User: The target is allophanate hydrolase from Methylococcaceae.

Target sequence: MDKSSTCTPFSLSPEMIQNNDSGWQQLRVGVSLRILFQDAHSAYSVGLIRYEPGASVPLHLHVGDEHIYVLSGSQKDERGLYPAGSYIYNPEGSQHSVSSEDGCTVLVHWHKPVQFIAD

Starting minibinder: MSELLRMAKRLDRTVRRFDRRLDRQLAKGNKKFEFEFDYFNFESIKMLFYLKEKFKQNPDIPDAEEFLKLLEETRKIYESAIERFLAYRRRQ

Computed backbone of the complex, before any changes:
């Protein structure tokens, strides 16, 4: 079997997930990303996304599977409102717009690098 | 050359390509470029993290000084490009 897609085992402690000293980079106005783990060979990533109150991301395509766990606050998309404790699965090929009226922090797991839509 | 330096050079080329095109493409209102830039930013954040973490795990690579110098140069260009893109987005 092809081993190139196998992710190296890892674990993240609550302290590593909740410790917010540095490493935040802006994706968009009011939306920041902090990578916690990246496996170069499998394109497997885990990170945190933080929305400031009122921040949004317009309609976008998921070029790989995306799993979201809401750690604090809430986020909303066309399917509903997701308070802390919610789990969201966005399969490859799906699209949505996201907003967060009061702000949120979410833990996200990606299986592939995001790729732009080529015309 | 080491694998880390090779990867850093690839990132640097990509960052410089986007930096060179940015102001012109934004002035044109090129929405396809804006989408490509969002993807570039997401991938660059992940790669910068990866390279820094891998170097911390094995700092004794033979080209460590060249790697660190290049990565810092790349990071500065990247941050300048991001600042200009975000400023543009705020005006929209």
């Amino acid at each position: 079997m092809d081993k190139s897609s196998t992710c190296t085992p890892f674990s993240l402690s609550p302290e590593m997930i909740q410790n917010n000293d540095s490493g935040w980079q802006q994706l968009r106005v009011g939306v920041s990303l902090r990578i916690l783990f990246q496996d170069a060979h499998s394109a497997y990533s885990v990170g945190l996304i933080r929305y400031e109150p009122g921040a949004s991301v317009p309609l976008h395509l998921h070029v790989g599977d995306e799993h979201i766990y809401v750690l604090s606050g809430s986020q909303k998309d066309e399917r509903g409102l997701y308070p802390a404790g919610s789990y969201i699965y966005n399969p490859e090929g799906s699209q949505h717009s996201v907003s967060s009226e009061d702000g949120c922090t979410v833990l996200v797991h990606w299986h592939k690098p995001v790729q732009f839509i080529a015309d | 050359m080491s694998e880390l330096l090779r990867m850093a050079k690839r990132l640097d080329r990509t960052v410089r390509r986007f930096d060179r095109r940015l102001d012109r493409q934004l002035a044109k209102g090129n929405k396809k470029f804006e989408f490509e830039f969002d993807y570039f930013n997401f991938e660059s954040i992940k790669m910068l993290f990866y390279l820094k973490e891998k170097f911390k795990q094995n700092p004794d690579i033979p080209d460590a000084e060249e790697f660190l110098k290049l990565l810092e140069e790349t990071r500065k260009i990247y941050e300048s490009a991001i600042e200009r893109f975000l400023a543009y987005r705020r005006r929209q």

All structures and binding outcomes here are predicted by modeling rather than measured.

What does the first mutant, F35A, do?

Expert: The binder's F35, on helix 2, has no steady contact with the target. The swap is predicted to be neutral, so the starting design remains the current lead. A35 rests against target A118, while binder D38 gains target F116, and binder Y39 and F42 reach target P113. The ring seems dispensable.

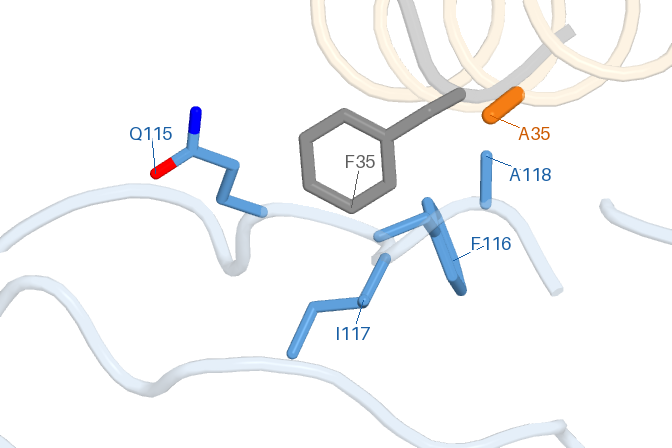
F35A beside target Q115, F116, I117 and A118, with the old side chain gray, the new one orange and target residues blue. The close-ups each come from a single predicted structure, whose polar contacts are dashed; a bond that most other predictions lack is treated as absent in the text.

User: What about L86Y?

Expert: L86, on helix 3, lies against target Q26 and R28. This mutant is expected to be a much weaker binder and is set aside. The model cannot place it reliably, so its contacts are unknown, though tyrosine may be too bulky here.

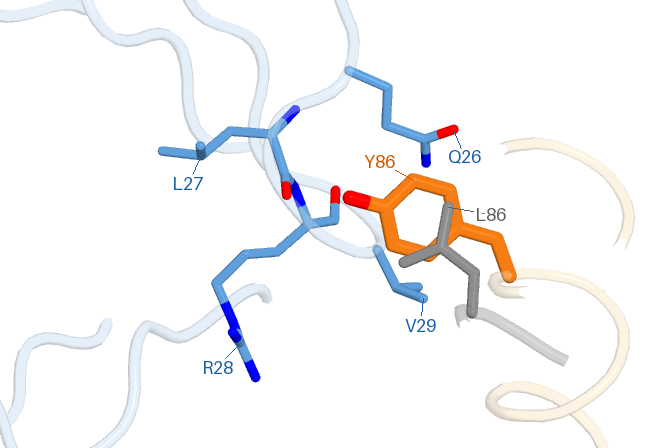
L86Y with target Q26, L27, R28 and V29.

User: How does R89Q fare?

Expert: R89, on helix 3, holds its positive charge close to that of target R28. The mutant comes out far ahead in the prediction and becomes the current lead. Q89 packs against R28 and hydrogen-bonds to the backbone of target V29, while binder I45 picks up target L27. Glutamine probably relieves the repulsion while still offering a polar group to the backbone.

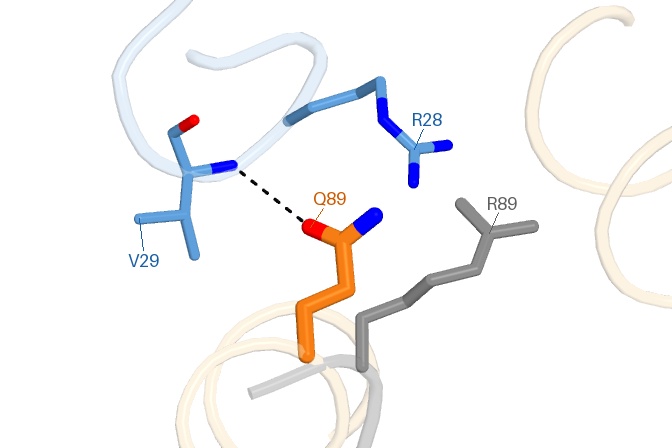
R89Q next to target R28 and V29.

User: With R89Q in place, what does F35V do?

Expert: In this lead, F35 touches target P58. The swap is predicted to be harmless but no help, and it is not kept. The binder shifts, V35 meets the target's F116, I117 and A118, and binder D38 also reaches F116. One set of nonpolar loop contacts may simply replace another.

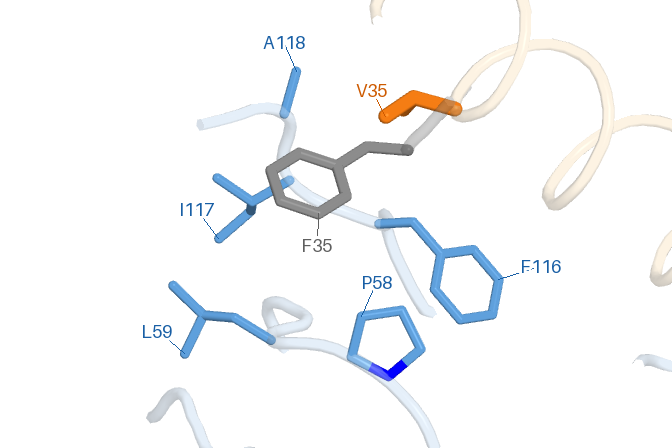
F35V among target P58, L59, F116, I117 and A118.

User: And I82R?

Expert: I82, on helix 3, only grazes target Q26. The swap is predicted to stabilize the complex, making I82R+R89Q the current lead. R82 hydrogen-bonds to target Q25, and the binder repositions so that its F35 meets target A118 and its D38 meets target F116. The longer, polar side chain likely reaches a partner that isoleucine cannot use, though the shift may also contribute.

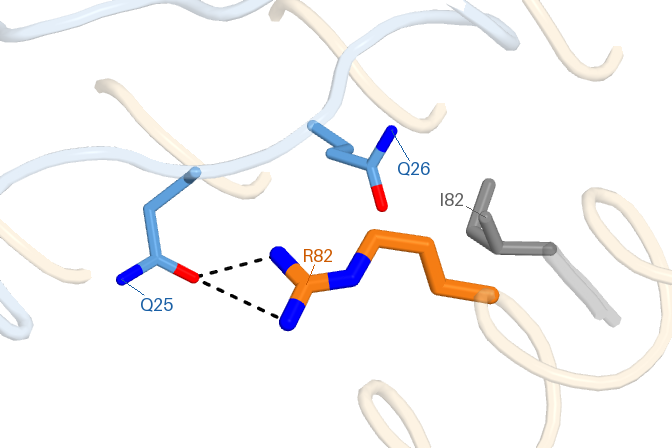
I82R alongside target Q25 and Q26.

User: What happens with E43M?

Expert: E43, on helix 2, sits against target P113. Methionine is predicted to be strongly deleterious, so glutamate stays. M43 merely brushes target Q115 as the binder moves. Binder L11, Y39 and M47 gain target F116, V63 and V114, respectively, but binder F35, D38 and K46 lose target A118, F116 and Q38. The new nonpolar contacts apparently fail to make up for the disturbed arrangement.

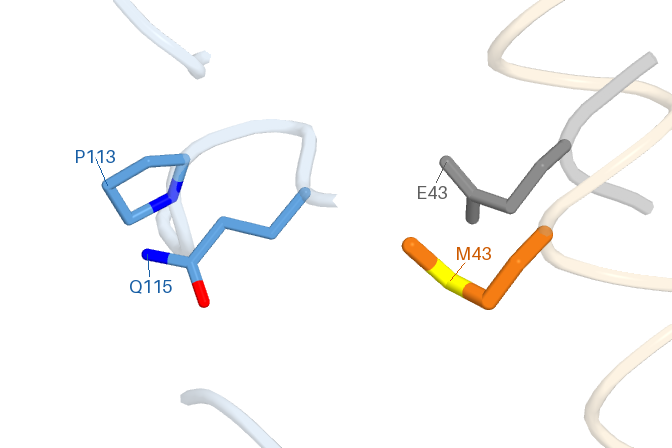
E43M near target P113 and Q115.

User: How about N41L?

Expert: N41, on helix 2, hydrogen-bonds to the backbone of target Q26 and L27. The mutant falls far behind the current lead in the prediction. L41 hardly reaches L27, and the binder shifts. Its R82 gains contacts with target Q25 and Q26, but its F35, D38 and I45 lose target A118, F116 and L27. Leucine's side chain cannot hydrogen-bond to the target strand, which probably explains the cost.

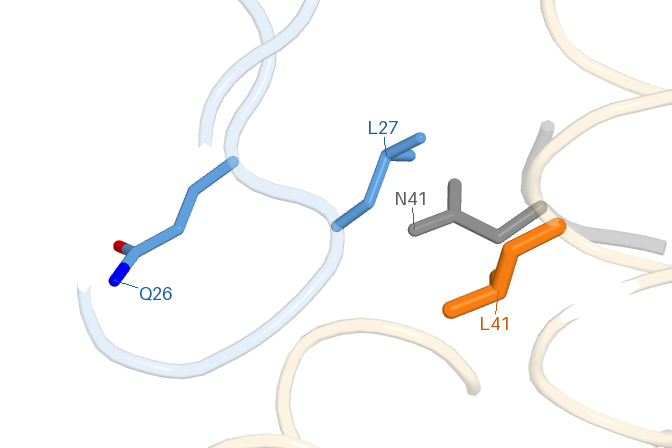
N41L with target Q26 and L27.

User: What is the prediction for Q57S?

Expert: Q57, on helix 2, makes only glancing contact with target T8. The swap is predicted to be neutral, leaving the lead unchanged. S57 has similarly faint contact with target M1, suggesting that little depends on this position.

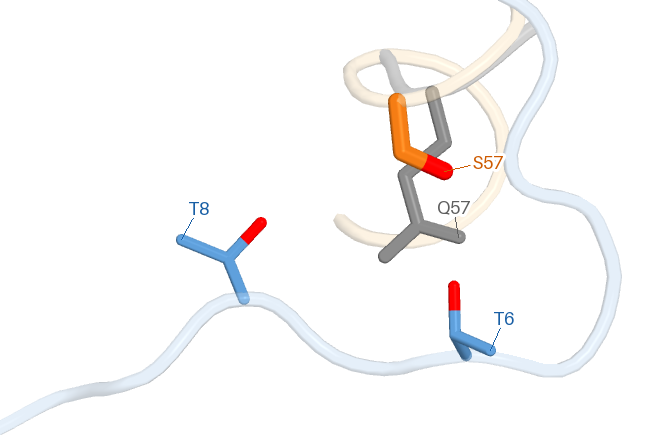
Q57S near target T6 and T8.

User: And D38S?

Expert: D38, on helix 2, forms a salt bridge with target R28 and leans on target F116. Serine is predicted to destabilize the complex greatly and is not adopted. S38 has no steady partner, and the shifted binder loses packing at its F35, E43 and I45. Binder E43 now pairs with target K112, but binder K46 also approaches that positive charge. Aspartate's pairing with R28 likely helps hold the helix in position.

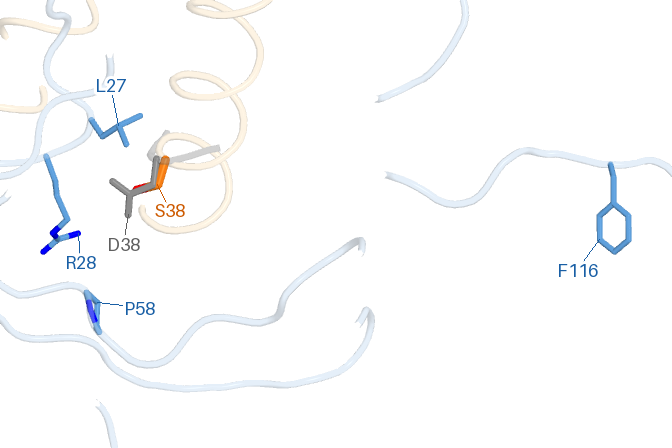
D38S among target L27, R28, P58 and F116.

User: What does Q57T do?

Expert: Q57 still just skims target T8. This mutant comes out level in the prediction and is not carried forward. T57 makes no lasting contact, which fits a position at the fringe of the interface.

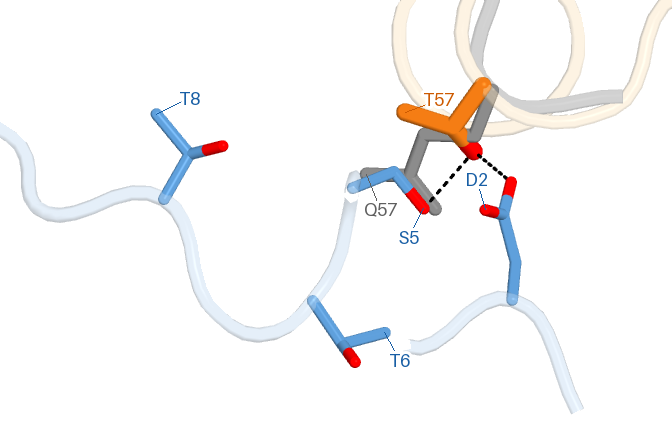
Q57T with target D2, S5, T6 and T8.

User: How does L86G compare?

Expert: In the current lead, L86 nestles against target Q26, R28 and V29. The mutant is expected to be a far weaker binder, so leucine stays. G86 only grazes Q26 and V29. Binder R82 gains target Q26, but binder Q89 and Y50 lose their packing against target R28 and D39. Glycine removes nonpolar surface and may loosen the helix. Taken with L86Y, this suggests a site suited to a medium-sized side chain.

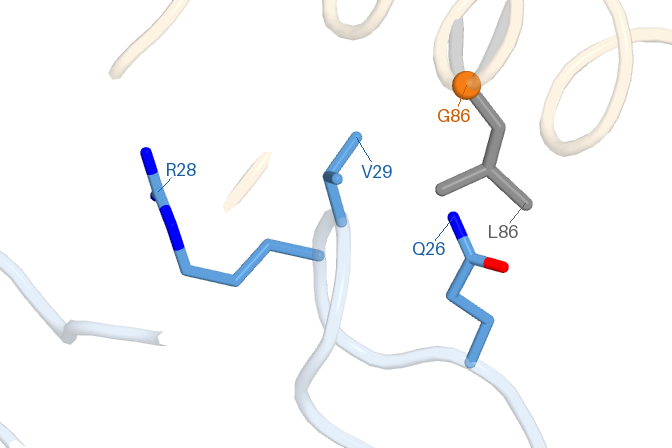
L86G beside target Q26, R28 and V29.

User: What about Y39A?

Expert: Y39, on helix 2, lightly brushes target P113, V114 and F116. The swap is predicted to be neutral, and the lead stands. A39 retains a faint contact with F116, so the ring probably contributes little.

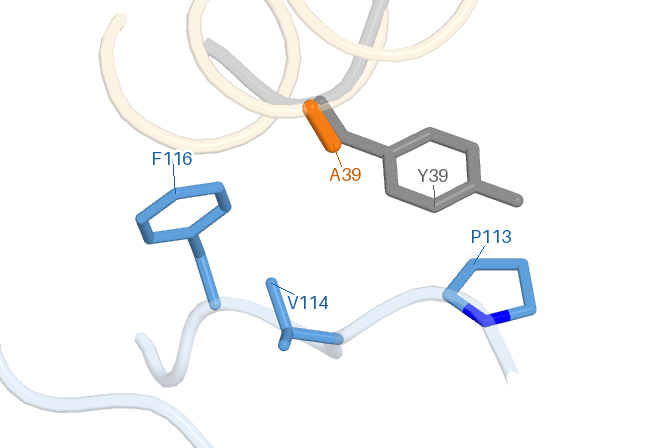
Y39A near target P113, V114 and F116.

User: And F42M?

Expert: F42, on helix 2, sits in a hydrophobic patch formed by target L27, L33, W110 and V114. Methionine is predicted to be beneficial, and F42M+I82R+R89Q becomes the current lead. M42 keeps L27 and W110, while binder K46 gains target S45. A flexible chain may fit more comfortably than a rigid ring, but the contacts alone do not explain the gain.

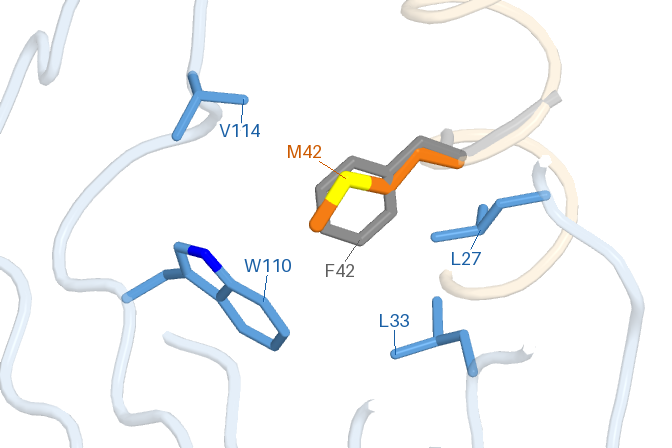
F42M among target L27, L33, W110 and V114.

User: What happens with K46N?

Expert: K46, on helix 2, lies along target I35, Q38 and S45. The swap is predicted to be very harmful and is dropped. N46 holds on to Q38 alone. Lysine's long hydrocarbon stem probably supplies packing that the shorter asparagine cannot.

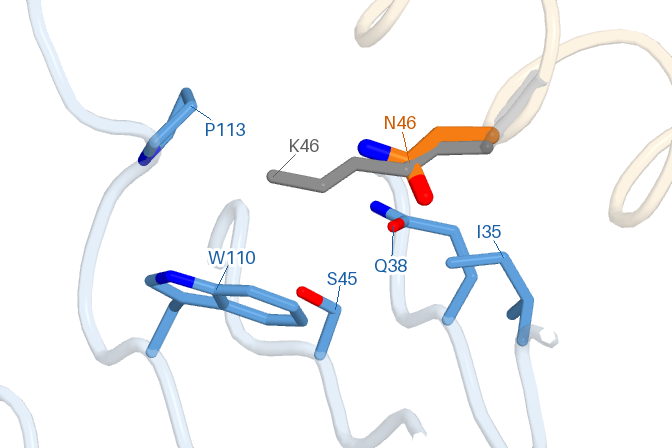
K46N with target I35, Q38, S45, W110 and P113.

User: How does F35M fare?

Expert: F35 now contacts target P58, F116, I117 and A118. The prediction puts this mutant about even with the current lead, which is retained. M35 keeps all those partners except P58. As with alanine and valine, the loop seems indifferent to the exact nonpolar shape.

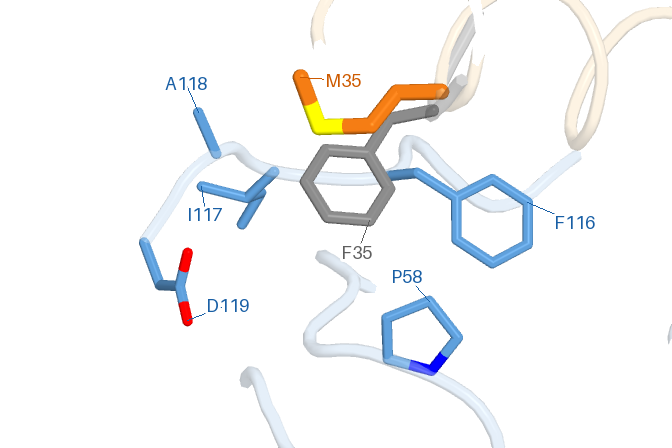
F35M beside target P58, F116, I117, A118 and D119.

User: What about F49V?

Expert: F49, on helix 2, spreads across target I35, L36, F37 and Q38. Valine is predicted to destabilize the complex severely, so phenylalanine stays. V49 reaches only I35. Binder K46 gains a hydrogen bond to target S45, but binder F35 and Y39 lose target F116 and P113. Valine is likely too small to cover this stretch of strand.

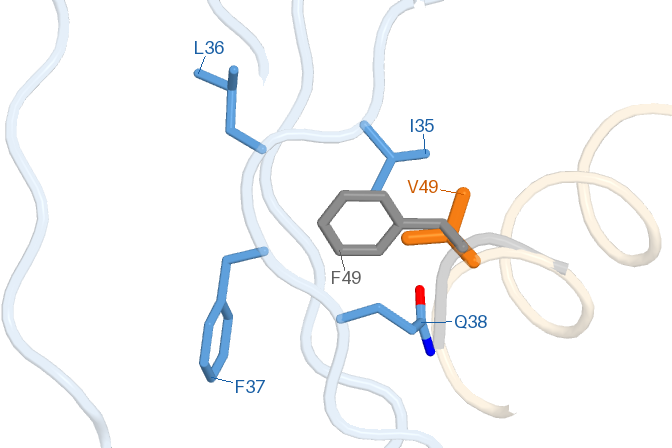
F49V alongside target I35, L36, F37 and Q38.

User: Which design ranks best overall?

Expert: F42M+I82R+R89Q does. It is expected to be a much stronger binder than the start, and its interface is modeled with confidence.

Final sequence: MSELLRMAKRLDRTVRRFDRRLDRQLAKGNKKFEFEFDYFNMESIKMLFYLKEKFKQNPDIPDAEEFLKLLEETRKIYESARERFLAYQRRQ

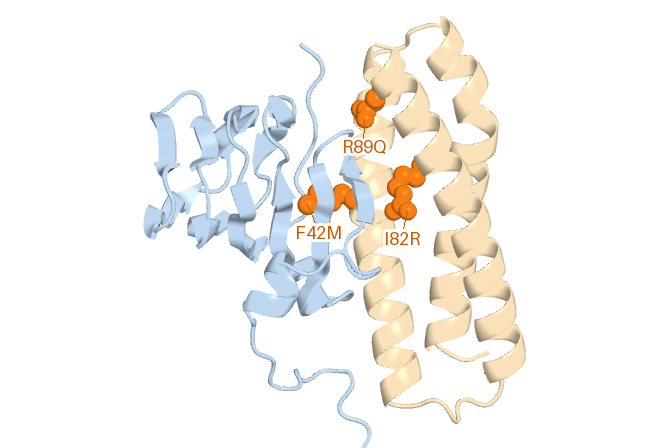
The whole final complex, with the target pale blue, the binder pale orange and side chains that differ from the start as orange spheres.

User: What does this target want from a binder?

Expert: The predictions favor polar partners matched to the target's Q25 to V29 stretch. On the binder, that means an acidic D38 opposite target R28, amides at N41 and Q89 for backbone hydrogen bonds, and a long hydrogen-bond donor at R82 to reach target Q25.

They also favor well-sized packing groups on the binder: flexible M42 against target L27 and W110, long K46 and aromatic F49 over target I35 to Q38, and medium-sized L86 against target Q26, R28 and V29. Binder I45, Y50 and R90 make contacts too, but no mutant tests them. Binder positions 35, 39 and 57 tolerate the swaps tried.

The predictions disfavor a positive charge at binder position 89, removing the polar groups at 38 or 41, shortening 46 or 49, methionine in place of E43, and either tyrosine or glycine at 86.